# Shaping a minibinder for a DUF7124 domain protein

The target is a DUF7124 domain-containing protein from unclassified Halobacteriales, possibly a single domain of it. Its binding site combines a charged loop, neighbouring helices with hydrophobic and acidic side chains, and a leucine-rich helix near the C-terminus.

Target sequence: MSVVHDSETGEMALAFSLTAVKRLANPAAAFEDARTWSRHVGIVGDDVAAIEAFVDRHGLQQDFEQGDRDRWLALAELAEASSAPRKVHVGAGPERRPFAEQAGWEYLIVDDAAAKAGWELTPPDEPADSRDRRDTGMPADEEGPLERLRRLFGG

The starting design is a minibinder of 86 residues: SKEENVRKAKEVKAEAKKYLDIGEPIAEKLAEEGSDKMKDAEEIYILIDFIRSLTSNNAYSLTEKDIRIIRKNVEKLKKRLEKVLQ

Structure prediction before any mutation:
């Protein structure tokens, strides 16, 4: 059984995608909770300016920063640099799992991570048709390599 | 030196591009053959897309650690391609 609340060792490096952390009802509370059992907590993504704006808006304290580097390069570097015995990347959907694993990270979708940690998610999309289309249109972040391959090779 | 690091970064990006260009038609052919070849195609395509992402920054922003990580992944792609080509 995975012990999500073993905070005294700081056993985990925990990296959220921006899209995943936006799914949390209270990102600041989740970060404070995660910091009690994780050695490093932070956010990575394809839009570093958007990450910085989110961090500022919610007053989040990050233990690592992606900088102007590619998200997956930053994760691969952190996986090599961190002494944390577990490296967990939390994403919004399953499509990025192969990239996270290639970068040396275990992968959880935010629904599973929130259930394990006891974090509340934002309510389901009540104006789902309009809000989901605006936020996710055809999002590149949710298209994994396998989906891209099938789209390219259809058929 | 910084100049030497930038040169090494350009070299690894060029090497990556070489193997991406070699690997893409191989993955395409495997996917067209289908069946159990599709899994090989998917694995190669994952590596190709991953390496493309790792090399998206310009050479001036890549550290010595970044260069090592990129090279390690290019070697993984090379080995995977060798395996499928016999």
């Amino acid at each position: 059984m995975s012990v999500v609340h073993d905070s005294e060792t700081g056993e985990m490096a925990l990296a959220f995608s921006l899209t995943a952390v936006k799914r949390l009802a209270n990102p600041a509370a989740a970060f404070e909770d995660a910091r009690t059992w994780s050695r490093h907590v932070g956010i990575v993504g394809d839009d570093v300016a958007a990450i910085e704006a989110f961090v500022d808006r919610h007053g989040l304290q990050q233990d690592f920063e992606q900088g102007d580097r590619d998200r997956w390069l930053a994760l691969a570097e952190l996986a090599e640099a961190s002494s944390a015995p577990r490296k967990v990347h939390v994403g919004a959907g399953p499509e990025r799992r192969p990239f996270a694993e290639q970068a040396g990270w275990e992968y959880l979708i935010v629904d599973d991570a929130a259930a394990k940690a006891g974090w509340e998610l934002t309510p389901p999309d009540e104006p789902a048709d309009s809000r989901d289309r605006r936020d996710t249109g055809m999002p590149a972040d949710e298209e994994g390599p396998l989906e891209r391959l099938r789209r390219l090779f259809g058929g | 030196s910084k100049e030497e690091n930038v040169r090494k970064a350009k070299e690894v990006k060029a090497e990556a591009k070489k193997y991406l260009d070699i690997g893409e038609p191989i993955a395409e052919k495997l996917a067209e053959e289908g069946s159990d070849k599709m899994k090989d195609a998917e694995e190669i395509y994952i590596l190709i897309d991953f390496i493309r992402s790792l090399t998206s920054n310009n050479a001036y922003s890549l550290t010595e650690k970044d260069i090592r990580i990129i090279r390690k992944n290019v070697e993984k792609l090379k080995k995977r391609l060798e395996k499928v080509l016999q």

Binder helix 2 lies against target Trp72, Phe99 and the C-terminal helix. The following binder loop meets target Asp68 and Asp70, and helix 3 covers target Leu73 through Glu80. All structures and outcomes here are predictions, and no experiment backs them.

## 1. Candidate S53D

Binder Ser53, in helix 2, hydrogen-bonds to target Asp70. Is the S53D variant predicted to bind worse than the start?

Yes, worse. Asp53 touches target Phe99 but sits near Asp70, and binder Asn57 loses its hydrogen bond to the Asp70 backbone. Repulsion between the carboxylates is the likely cause. The start remains the running best.

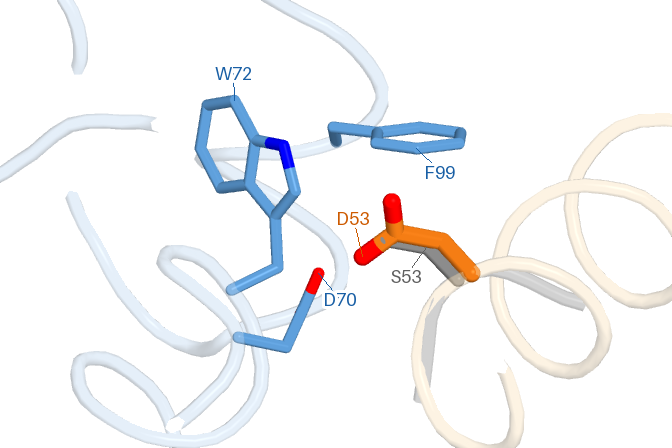
S53D is shown with the old side chain in gray, the new one in orange, and target Asp70, Trp72 and Phe99 in blue. Each close-up shows one of several predicted models, with close polar atoms joined by dashes; the text goes by what most predictions agree on, which may be fewer bonds.

## 2. Candidate N57Y+R68K

Binder loop residue Asn57 hydrogen-bonds to the backbone of target Asp68 and Asp70, while Arg68 in helix 3 forms a salt bridge with target Glu80. Is predicted binding preserved, improved or reduced following N57Y+R68K?

It is greatly reduced, and no reliable pose emerges. Lysine keeps the charge, so suspicion falls on replacing a compact amide with a bulky ring, though neither edit is tested alone.

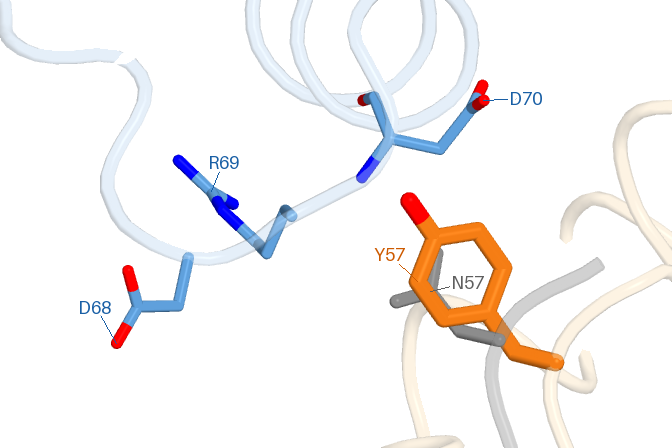
N57Y appears beside target Asp68, Arg69 and Asp70.

## 3. Candidate L62A+I69K

Binder loop residue Leu62 grazes target Leu73, and Ile69 in helix 3 rests on target Leu73, Ala76, Glu77 and Glu80. Could you say whether L62A+I69K is favourable for binding?

It is predicted to be very unfavourable, with no dependable placement of the binder. Lysine may fit poorly where a branched hydrocarbon covers the target helix, and shortening Leu62 may add to the cost.

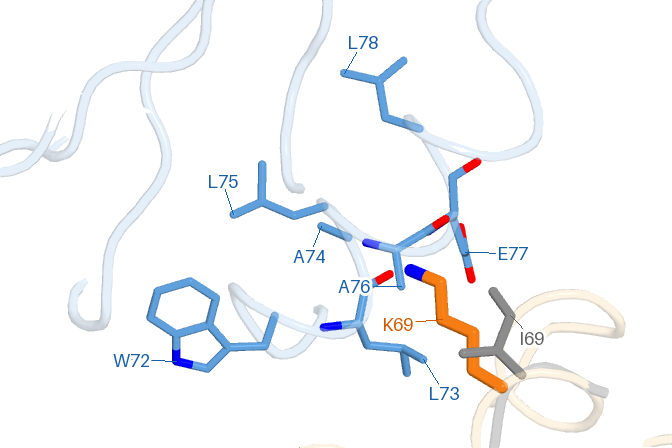
I69K is laid onto the earlier design's pose, facing target Leu73, Ala76 and Glu77.

## 4. Candidate Y45M

Binder Tyr45, in helix 2, lies against target Arg148, Leu149 and Leu152. Does Y45M make the association less stable?

No, the modelled association becomes more stable. Met45 keeps only the Leu149 contact, so the gain is not obvious from contacts alone. Perhaps a flexible hydrophobic chain fits this helix more easily than a rigid ring. This candidate becomes the running best.

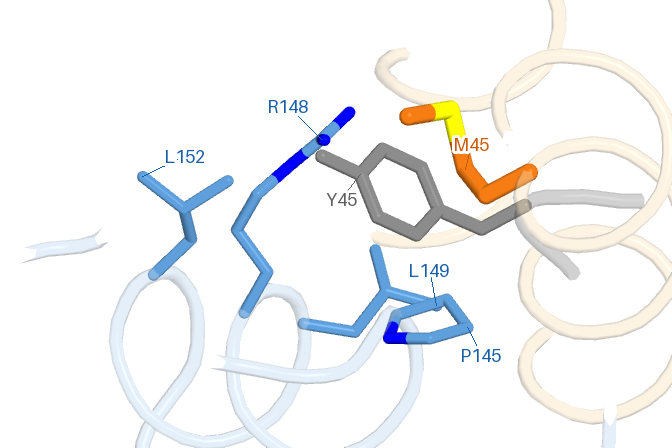
Y45M is shown with target Pro145, Arg148, Leu149 and Leu152.

## 5. Candidate E32R

Binder Glu32, in helix 1, leans on target Phe153. Is the E32R variant going to bind worse?

No, it is predicted to bind about equally. Arg32 only skims Phe153, and the tolerated charge reversal suggests a peripheral position. The edit is not carried forward.

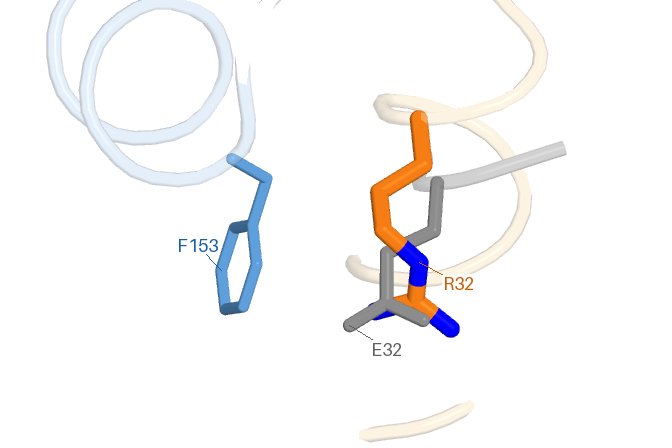
E32R is drawn next to target Phe153.

## 6. Candidate E28Q+S56Q

Binder Glu28 in helix 1 brushes target Phe153, and binder loop residue Ser56 just reaches target Asp70. Does E28Q+S56Q preserve, improve or reduce predicted binding?

It reduces it. Gln28 now settles against Phe153, while Gln56 stays at the fringe of Asp70. These contacts do not explain the loss.

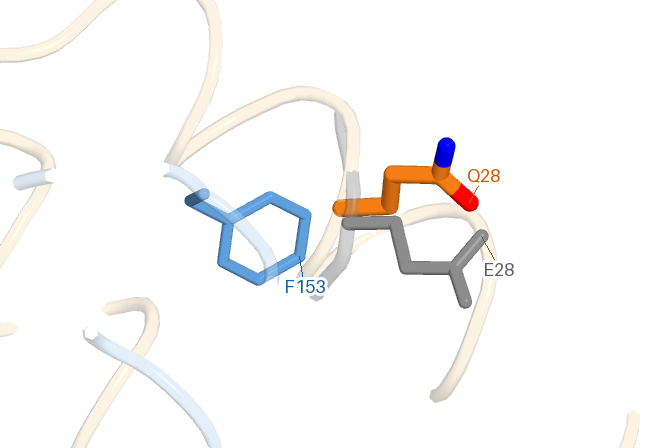
E28Q appears with target Phe153.

## 7. Candidate L47R+F50K

In binder helix 2, Leu47 touches target Gln102, and Phe50 nestles among target Trp72, Phe99, Gln102 and Ala103. Would you call L47R+F50K a favourable change?

The prediction is strongly unfavourable, and the complex has no trustworthy arrangement. Putting a charge into an aromatic pocket is probably costly, although Arg47 may share the blame.

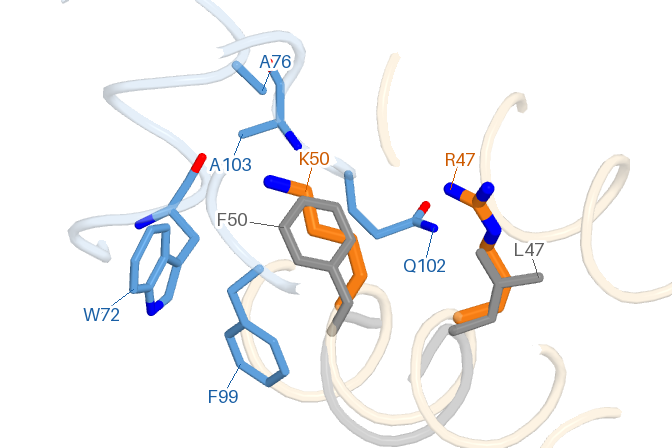
L47R+F50K is overlaid on the earlier design's pose, with target Trp72, Phe99, Gln102 and Ala103.

## 8. Candidate E42F

Binder Glu42, in helix 2, sits against target Leu146 and Leu149. Does E42F destabilize the association?

Yes, the computed association is less stable. Phe42 meets the same leucines, so the contacts offer no clear reason. Hydrophobic neighbours do not guarantee that an aromatic ring will help.

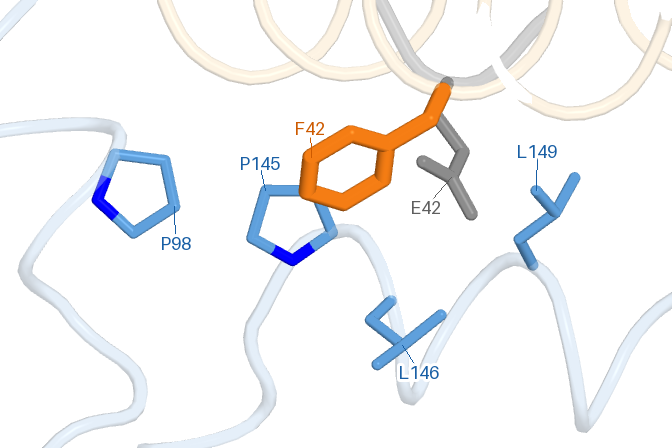
E42F is shown among target Pro98, Pro145, Leu146 and Leu149.

## 9. Candidate S53A+D66K

Binder Ser53 hydrogen-bonds to target Asp70, while Asp66 in helix 3 touches target Leu73 near the like-charged Glu77. Is the S53A+D66K variant expected to bind worse?

Yes, far worse. Ala53 has no hydroxyl to offer, and binder Asn57 loses its bond to the Asp70 backbone. Lys66 still touches Leu73 but approaches target Arg69, trading one like-charge pairing for another. Either edit could be responsible.

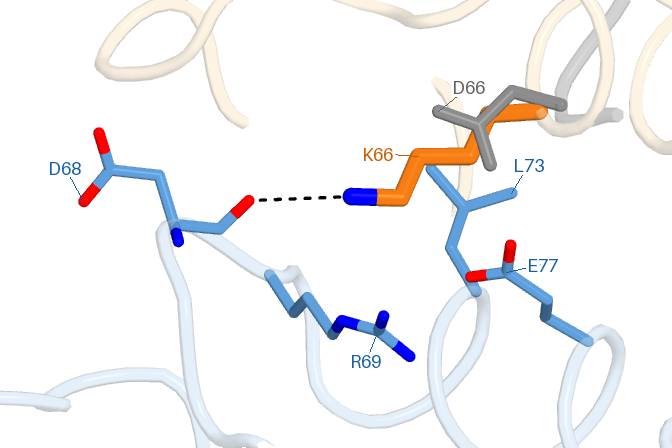
D66K is drawn with target Asp68, Arg69, Leu73 and Glu77.

## 10. Candidate L54F

Binder Leu54, in helix 2, fits against target Trp72 and Leu73. Is binding preserved, improved or reduced following L54F?

Predicted binding is sharply reduced, and the binder finds no convincing position. Both side chains are hydrophobic, so the ring's size or shape is the likely problem.

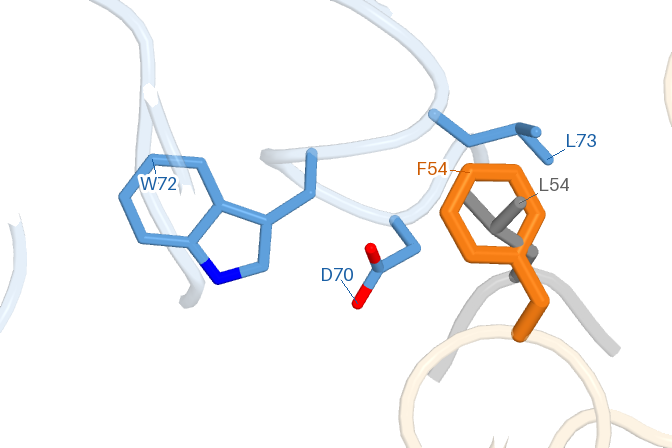
L54F appears beside target Asp70, Trp72 and Leu73.

## 11. Candidate E42K+L47V

In binder helix 2, Glu42 contacts target Leu146 and Leu149, and Leu47 contacts target Gln102. Could you say whether E42K+L47V favours binding?

It is predicted to be highly unfavourable. Lys42 meets target Phe153 instead, binder Met45 picks up Leu146, and Val47 hardly reaches Gln102. The charge reversal may unsettle packing on the arginine-bearing C-terminal helix, or valine may weaken the binder's helix, but the effects cannot be separated.

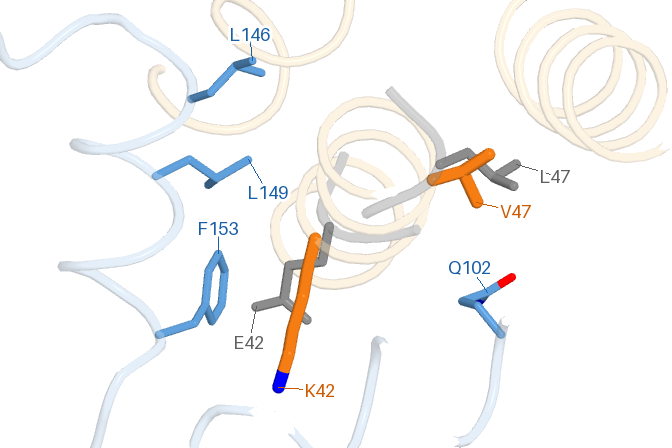
E42K+L47V is shown with target Gln102, Leu146, Leu149 and Phe153.

## 12. Candidate A27L+K65M

Binder Ala27 in helix 1 has no lasting target contact, and Lys65 in helix 3 grazes target Glu77. Does A27L+K65M make the association less stable?

No, it is predicted to become more stable. Met65 lies along target Glu77 and Glu80, and Leu27 brushes target Arg148 and Leu152. Binder Ala31 gains target Leu152, and binder Met38 gains Leu149 and Phe153, while binder Leu47 loosens from Gln102. Broader nonpolar packing plausibly explains the gain, with credit going to the pair. Both edits join Y45M in the running best.

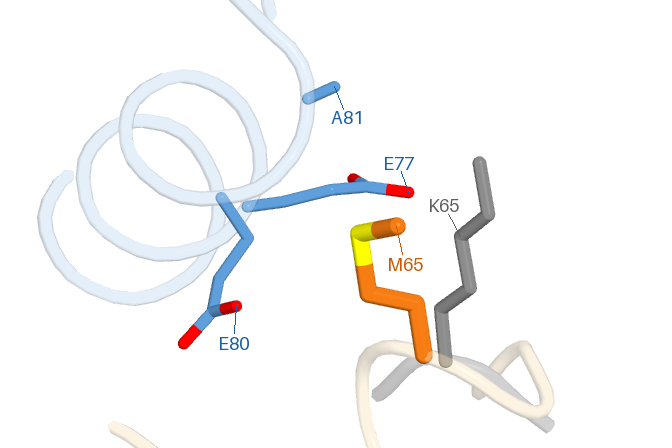
K65M faces target Glu77, Glu80 and Ala81.

## 13. Candidate A31K

Binder Ala31, in helix 1, tucks against target Leu152 and Phe153. Is the A31K variant predicted to bind worse?

Yes, worse. Lys31 holds no consistent contact, binder Met38 leaves target Leu149 and Phe153, and binder Glu24 loses a salt bridge to target Arg148. A long, charged side chain probably disrupts the close approach that alanine allows.

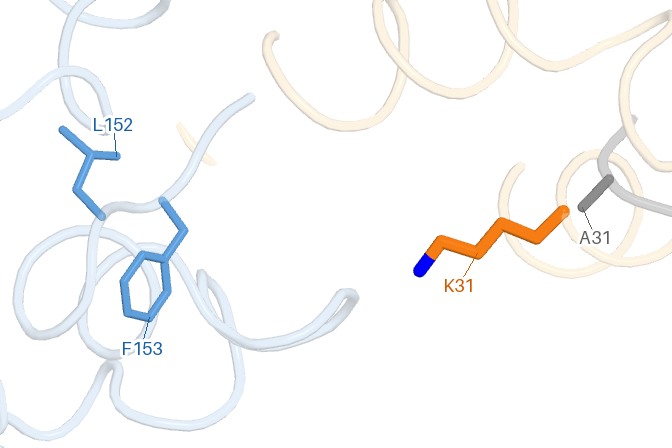
A31K is drawn with target Leu152 and Phe153.

## 14. Candidate I69R

Binder Ile69, in helix 3, now rests on target Ala76, Glu77 and Glu80. Does I69R preserve, improve or reduce binding?

It greatly reduces predicted binding and leaves the pose uncertain. Despite the nearby glutamates, this spot seems to need compact hydrophobic packing over Ala76, which also fits the I69K candidate.

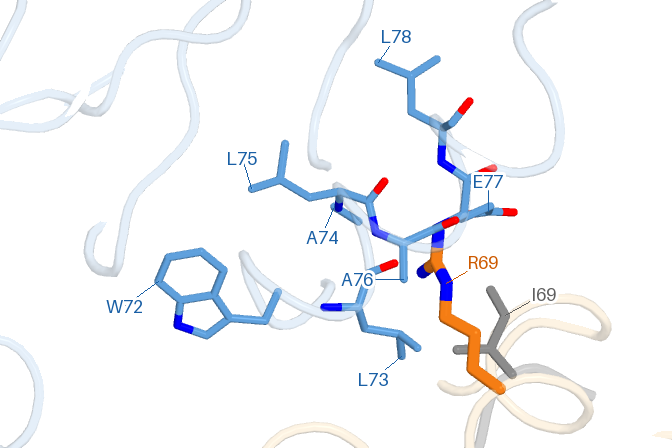
I69R is placed on the earlier design's pose, beside target Leu73, Ala76 and Glu77.

## 15. Candidate M45Y+N57R

Binder Met45 now touches target Pro145, Arg148, Leu149 and Leu152. Binder Asn57 bonds to the backbone of target Asp68 and Asp70 and leans on Arg69. Would you expect M45Y+N57R to be favourable?

The prediction is unfavourable. Arg57 rests on Asp70 without those hydrogen bonds, and Tyr45 meets target Leu149, Arg150 and Phe153. Binder helix 1 changes partners, reaching target Pro145 and Leu146 and losing its bridge to Arg148. Both edits may cost something, since methionine earlier outperforms tyrosine and arginine gives up the backbone bonds.

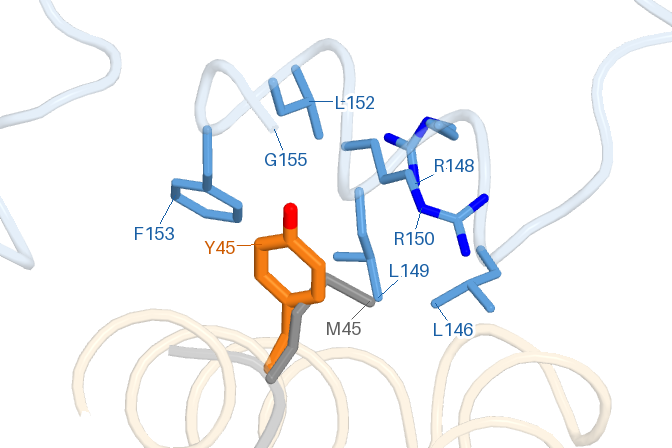
M45Y appears with target Leu146, Arg148, Leu149, Arg150, Leu152 and Phe153.

## 16. Candidate L47M+L54T

In binder helix 2, Leu47 now only skims target Gln102, while Leu54 sits against target Trp72 and Leu73. Does L47M+L54T destabilize the association?

No, the modelled association becomes more stable, and both edits are kept. Met47 and Thr54 retain the same partners. Elsewhere, binder Glu24 switches from target Arg148 to Arg150, Leu27 gains target Leu146, and Ala31 trades target Leu152 and Phe153 for Pro145.

A smaller residue at position 54 may ease the fit, consistent with L54F, but neither edit is isolated. A similar helix 1 shift accompanies the previous candidate's loss, so that shift alone does not explain the gain.

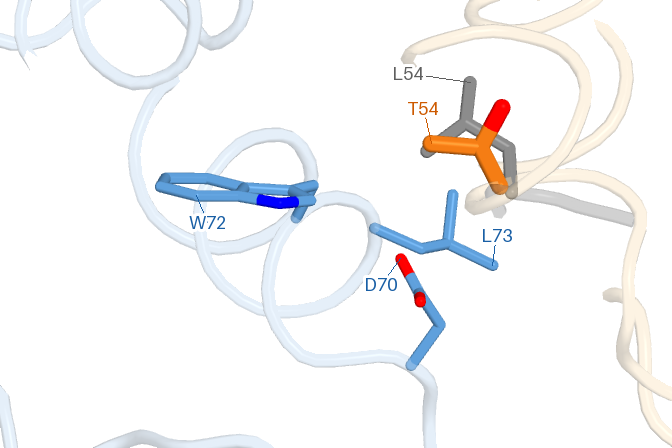
L54T is shown beside target Asp70, Trp72 and Leu73.

## The resulting design

The overall best carries A27L+Y45M+L47M+L54T+K65M. Its interface is confidently modelled, and it is predicted to bind far better than the start.

Final sequence: SKEENVRKAKEVKAEAKKYLDIGEPILEKLAEEGSDKMKDAEEIMIMIDFIRSTTSNNAYSLTEMDIRIIRKNVEKLKKRLEKVLQ

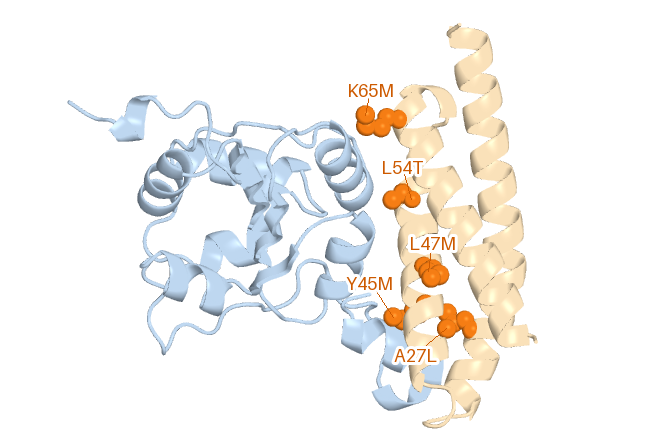
The whole final complex shows the target in pale blue, the binder in pale orange, and side chains that differ from the start as orange spheres.

## What this target wants from a binder

At the centre, the predictions favour aromatic binder Phe50 against target Trp72 and Phe99, branched hydrophobic Ile69 over target Ala76, and a modestly sized residue at binder position 54. At the target's Asp68–Asp70 loop, they favour small, neutral hydrogen-bonding side chains, namely binder Ser53 and Asn57.

Along the target's C-terminal helix, the favoured binder has flexible Met45, small Ala31 and unchanged Glu42. Binder Leu27 and Met65 together extend the nonpolar packing at the edges, while binder Glu24 and Asp49 pair with target Arg150, and binder Lys72 with target Glu80.

The predictions argue against positive charge at binder positions 31 and 69, an acid at 53, and aromatic rings at 42, 45 and 54. Paired edits also suggest avoiding lysine at 42 or 50 and bulky replacements for Asn57.